User: The target is the Type I restriction enzyme R protein N-terminal domain-containing protein from Bacteroidales bacterium.

Target sequence: MSEEIFDVIRKKYVALTPEEKVRQHIISVLINDRNIPHSLIAVEAQIKVGKLIKRFDILVYDRQLNPWMIIECKKEDISLSPEILNQAIRYNQTINAPYLLITNGKDFFCFKQDNLTSQLKPQEEFPVFPSKTS

Starting binder: NARREELIGLFEFALEAVQAQSGGMEEIERNVLEALRRLRNGEVDDLDAGRAYMEYLWETFKEKKRANYSGLQ

A model of the two together, with the target as the first chain:
Amino acid sequence: MSEEIFDVIRKKYVALTPEEKVRQHIISVLINDRNIPHSLIAVEAQIKVGKLIKRFDILVYDRQLNPWMIIECKKEDISLSPEILNQAIRYNQTINAPYLLITNGKDFFCFKQDNLTSQLKPQEEFPVFPSKTS
Amino acid sequence: NARREELIGLFEFALEAVQAQSGGMEEIERNVLEALRRLRNGEVDDLDAGRAYMEYLWETFKEKKRANYSGLQ
């Protein structure tokens, strides 16, 4: 008898697992605190890269509908070690999204794709979502 | 030594993460830099102790990062 929560992006009830709690918290932050439109947020998204299909917990698009930020959610009791962060970076390195966020709900690590090397490099703050005026 | 190179890589990752912070990480940065210097010069014989020290510095960094930045909490 699992507890459920309504997911406003997927428009359905989902099981409230430990990982889902983190995912729903991040979705709320994106919508309510960062004012990102619902239509630009995809949950449990897939992208085809050559012959491979890659899956992401949350994918945020910019206003031109290009991938903007990939968000990977871990359950809270998983410690975000350098090894875990490096694994997530390698998995996401080939996707052409300028930002990666990795979180367990307690710690937040943001990375920005470097313009010269295309490698994801640590960044202190969550980036500002592009405004409509550009 | 594969284990030494792996540990160097972990400290290098930690250094980049620490250096990305705008301030308040000076002691941690200094300790990571010194550990890297010793590892690269072959001055660390006990790699298990070196790994435990890396984990300690990383946990300290996470605690301080949480105290300094709450924009997503």

Expert: All structures and effects here are predicted by models, and none has been checked by experiment.

User: What happens on changing the binder's glutamate 16 to arginine?

Expert: Glu16 forms a salt bridge with the target's Lys121 and rests against Pro122. The modelled interaction gets much weaker, and no reliable binding pose emerges. Reversing the charge probably turns attraction to Lys121 into repulsion.

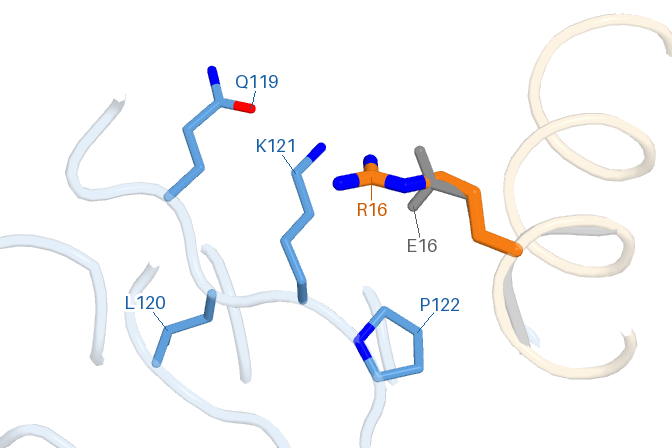
Glutamate 16 to arginine near the target's Lys121 and Pro122, with the old side chain gray, the new one orange and target residues blue. Only one of the repeated predictions is pictured each time, with dashes for its possible hydrogen bonds; only those that persist from model to model count as bonds in the text.

User: What about serine 22 to lysine?

Expert: This loop serine hydrogen-bonds to the target's Glu124 through both backbone and side chain. The predicted effect is strongly negative, leaving the binder's placement uncertain. Despite its complementary charge, lysine may be too long to reproduce that close pairing.

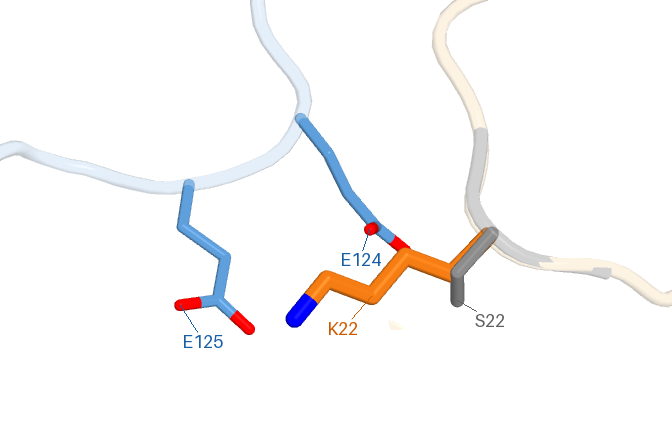
Serine 22 to lysine, with the target's Glu124 and Glu125.

User: And glutamate 59 to lysine?

Expert: Glu59, in the third helix, hydrogen-bonds to the target's Ser79. With lysine, the modelled interaction weakens sharply and no dependable pose remains. Ser79 may need a hydrogen-bond acceptor here, which lysine's side chain cannot supply.

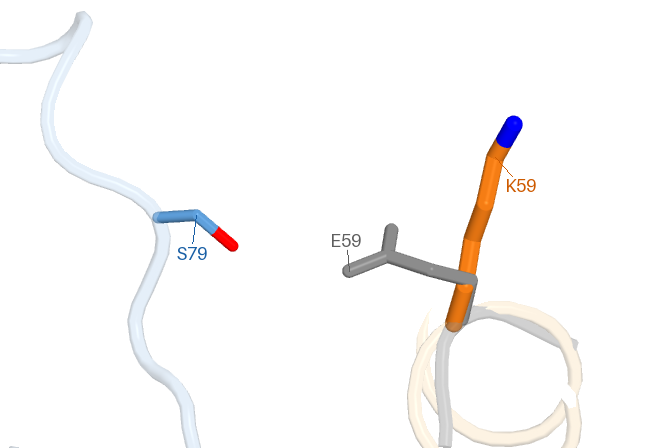
Glutamate 59 to lysine, with the target's Ser79.

User: Suppose a candidate combines glutamate 16 to serine with alanine 17 to glycine?

Expert: Both original residues touch the target's Pro122, and Glu16 also pairs with Lys121. The predicted effect is large and negative, with no convincing pose. Serine cannot form the salt bridge and glycine may loosen the first helix, but their contributions cannot be separated.

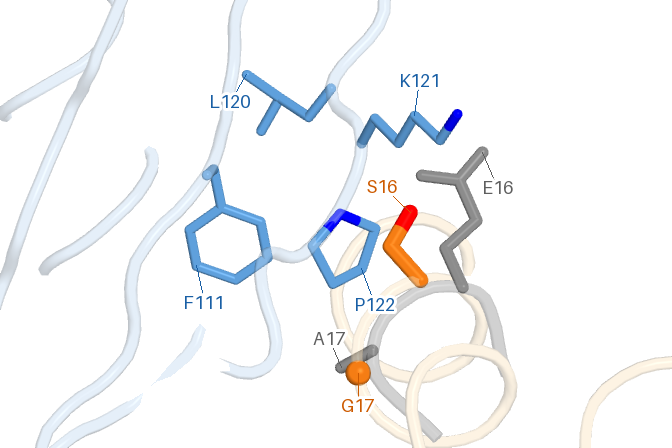
Glutamate 16 to serine and alanine 17 to glycine, with the target's Phe111, Lys121 and Pro122.

User: How does glutamine 73 to isoleucine fare?

Expert: The binder's last residue only grazes the target's His25 and Phe108. The modelled interaction gets stronger, and this candidate becomes the reference. Ile73 packs against Phe108, although the binder's Ala17 loosens its contact with Pro122. A branched hydrocarbon probably suits the aromatic ring better than a polar amide does.

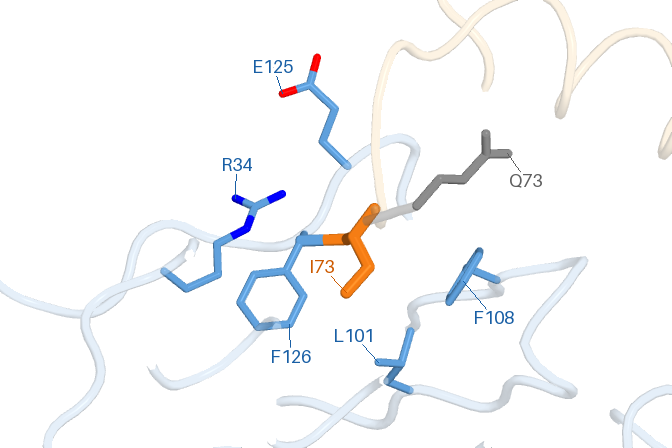
Glutamine 73 to isoleucine, with the target's Arg34, Leu101, Phe108 and Phe126.

User: What about tryptophan 58 to glutamine together with leucine 72 to tyrosine?

Expert: Trp58 hydrogen-bonds to the backbone of the target's Leu80 and lies against Ser81, Pro82, Leu85 and Phe109, while Leu72 touches Val29 and Phe108. The modelled interaction is far weaker than the reference's, and the binder finds no trustworthy pose. Losing the broad indole ring is a plausible cause, though the bulkier tyrosine could also contribute.

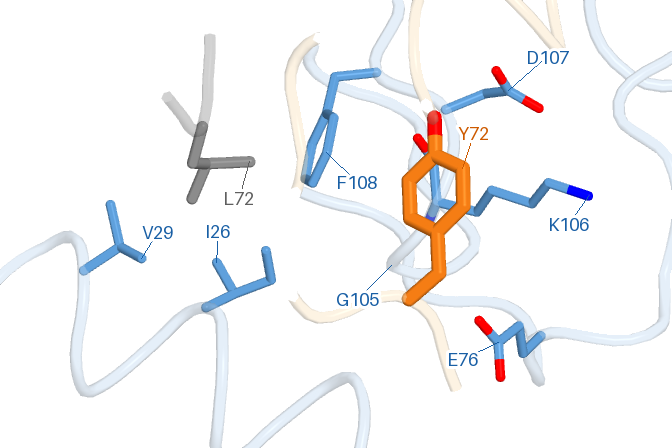
Leucine 72 to tyrosine, with the target's Ile26, Val29 and Phe108.

User: What does alanine 17 to methionine do?

Expert: In the reference, Ala17 just brushes the target's Pro122. The predicted effect is roughly neutral, so the change is not kept. Met17 reaches Phe109, Phe111 and Pro122, but the binder's Phe13 loses contact with Phe111, which may offset the gain.

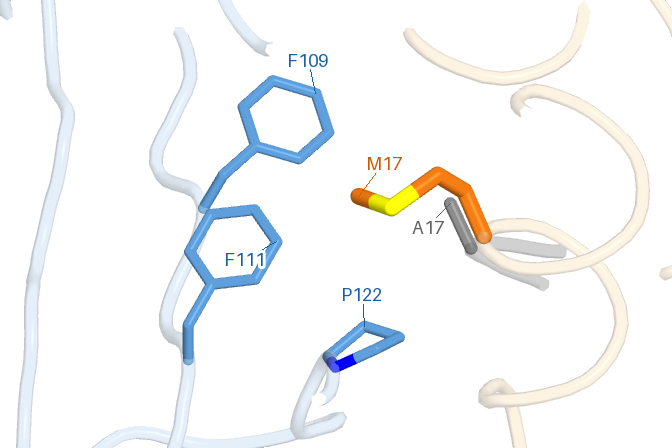
Alanine 17 to methionine, with the target's Phe109, Phe111 and Pro122.

User: And glutamine 21 to serine?

Expert: Gln21 lightly touches the target's Gln123 and Glu124. The modelled interaction stays about the same, and the reference stands. Serine skims only Glu124, while the binder's Ala17 and Met54 settle against Pro122 and Pro82, respectively. The glutamine side chain seems to contribute little.

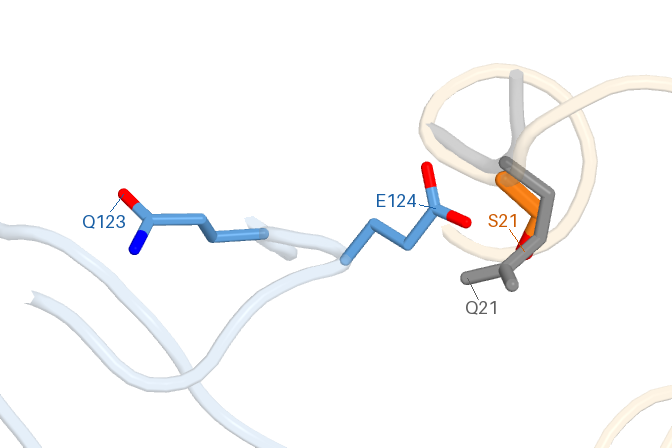
Glutamine 21 to serine, with the target's Gln123 and Glu124.

User: What if we change arginine 66 to isoleucine?

Expert: Arg66 lies against the target's Lys106 and Asp107, forming a salt bridge with the aspartate despite the lysine's nearby positive charge. The predicted effect is severely negative, and the pose becomes unreliable. Losing the salt bridge probably costs more than easing the repulsion saves.

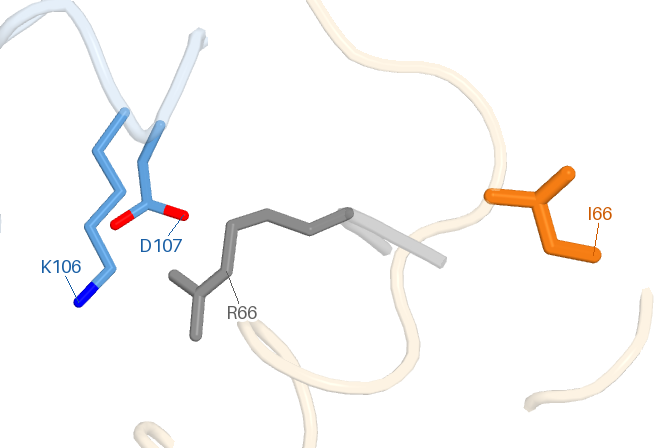
Arginine 66 to isoleucine, with the target's Lys106 and Asp107.

User: How about tyrosine 56 to aspartate?

Expert: Tyr56, in the third helix, has no consistent contact with the target. The predicted effect is positive, making this the new reference, with Ile73 retained. Asp56 also stays clear of the target, while the binder's Met54 gains contact with Pro82. A subtle shift of the helix is possible, but the contacts do not really explain the result.

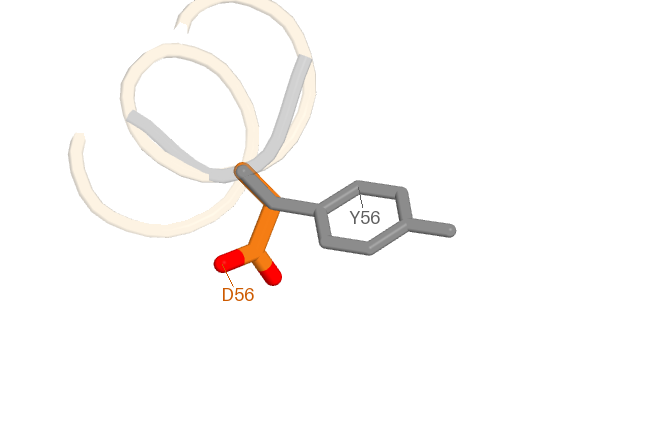
Tyrosine 56 to aspartate, with no target residue close enough to show.

User: What follows from arginine 3 to glutamine?

Expert: Arg3, early in the first helix, makes no lasting target contact. The modelled interaction is essentially unchanged, and the reference keeps arginine. Glutamine makes no such contact either, so this charge appears dispensable.

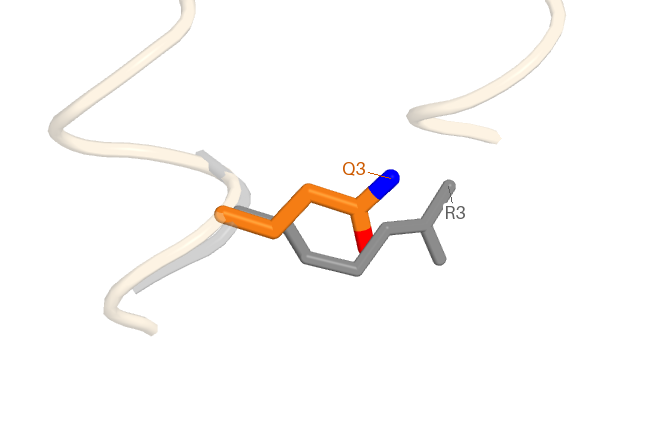
Arginine 3 to glutamine, with no target residue in range.

User: And valine 18 to alanine?

Expert: Val18 also lies in the first helix without a stable target contact. There is little predicted effect, and the change is set aside. Ala18 remains off the interface, which probably explains the tolerance, though the binder's Phe61 now leans on the target's Phe109.

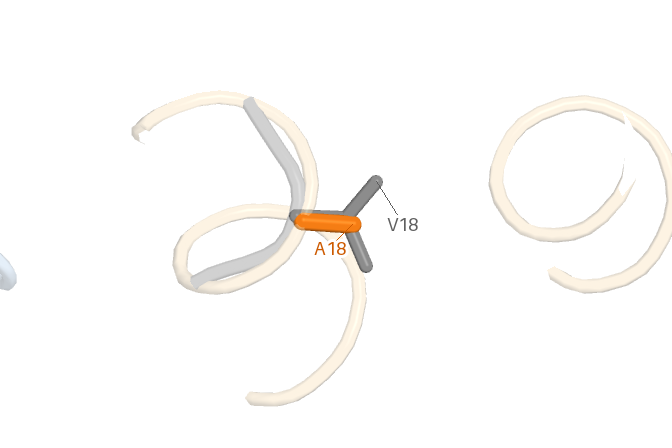
Valine 18 to alanine, with no target residue near enough to draw.

User: What about arginine 66 to serine?

Expert: The reference's Arg66 still touches the target's Lys106 and pairs with Asp107. Again the modelled interaction gets much weaker. Ser66 holds no regular target contact, and the binder's Lys62 slips off Asp107. With both a hydrophobic and a small polar replacement faring poorly, arginine's reach and charge seem to matter.

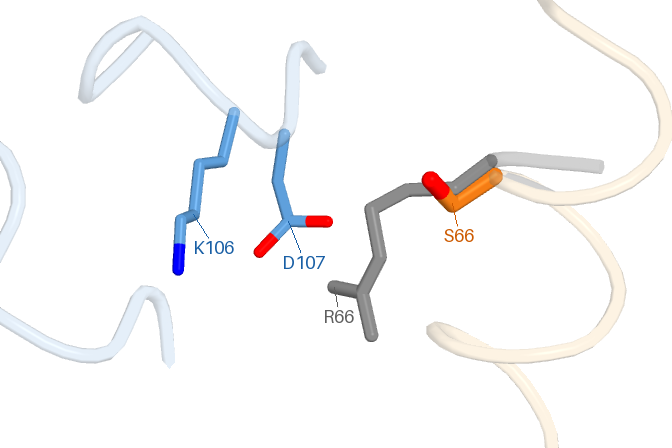
Arginine 66 to serine, with the target's Lys106 and Asp107.

User: What if leucine 10 to methionine comes with phenylalanine 61 to tyrosine?

Expert: Leu10 sits against the target's Pro82 and Glu83, while Phe61 has only glancing contact with Phe109. The predicted effect is negative, so neither change is kept. Tyr61 packs against Phe109, but Met10 merely grazes Pro82 and the binder's Met54 leaves it. Looser packing around that proline may be responsible, though neither change is assessed alone.

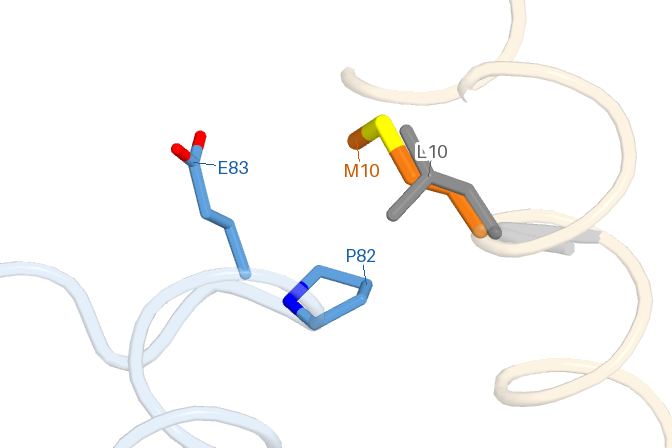
Leucine 10 to methionine, with the target's Pro82 and Glu83.

User: Does serine 70 to glutamate make a difference?

Expert: Ser70, in the binder's tail, has no persistent target contact. The modelled interaction holds about level, leaving the reference as it is. Glu70 finds no steady partner either, so its charge probably stays in solvent.

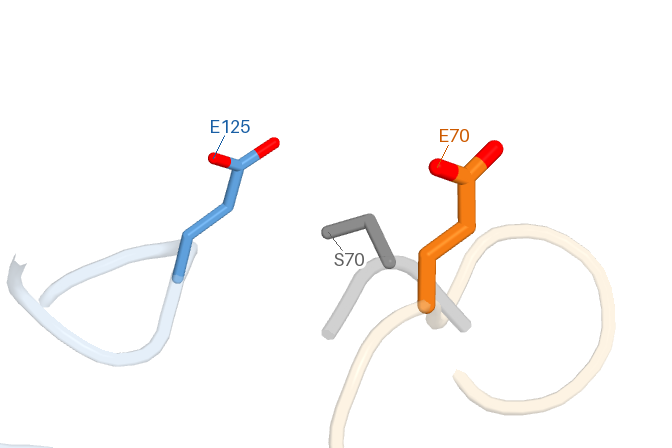
Serine 70 to glutamate, with the target's Glu125.

User: What about alanine 14 to valine together with alanine 17 to methionine?

Expert: Ala14 has no steady contact, and Ala17 only skims the target's Pro122. Together the changes make the modelled interaction stronger, and both enter the reference. Val14 brushes Pro82, and Met17 packs against Phe109, Phe111 and Pro122. Meanwhile the binder's Phe13, Met54 and Lys62 lose contacts with Phe111, Pro82 and Asp107, respectively. The larger side chains may fill the interface better together. Met17 alone is neutral in an earlier reference and Val14 is never assessed alone, so neither can take sole credit.

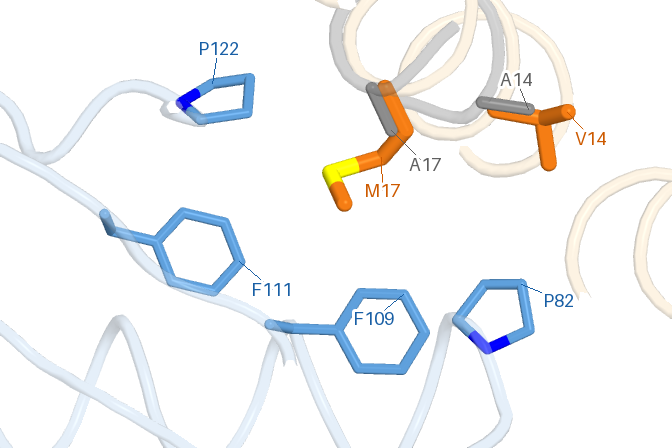
Alanine 14 to valine and alanine 17 to methionine, with the target's Pro82, Phe109, Phe111 and Pro122.

User: Which design is best overall?

Expert: This latest reference, carrying Val14, Met17, Asp56 and Ile73. Its modelled interaction is far stronger than the starting binder's, and its interface is predicted with confidence.

Its sequence is: NARREELIGLFEFVLEMVQAQSGGMEEIERNVLEALRRLRNGEVDDLDAGRAYMEDLWETFKEKKRANYSGLI

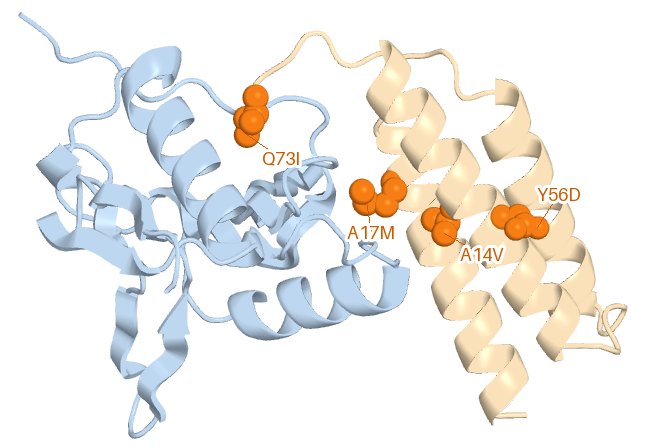
The whole final complex, with the target pale blue, the binder pale orange and side chains that differ from the start as orange spheres.

User: So what does this target want from a binder?

Expert: The predictions favor a hydrophobic center with well-matched polar edges. The binder's Phe13 and Trp58 cover the target's Pro82 and Leu85, with Leu10 alongside, although none is changed in isolation. Met17, accompanied by Val14, extends the packing across the target's Phe109, Phe111 and Pro122. In the tail, a nonpolar residue at 73 suits the target's Phe108, and in the best design also meets Ile26 and Val29.

Around the edges, they favor an acid at binder position 16 for the target's Lys121, a small hydrogen-bonding residue at 22 for Glu124, an acceptor at 59 for Ser79, and a long positive side chain at 66 for Asp107. They argue against reversing or removing those charges, or putting lysine at 22. Binder positions 3, 18, 21 and 70 tolerate the changes tried, while Asp56 shows that a residue off the interface can still shift the prediction.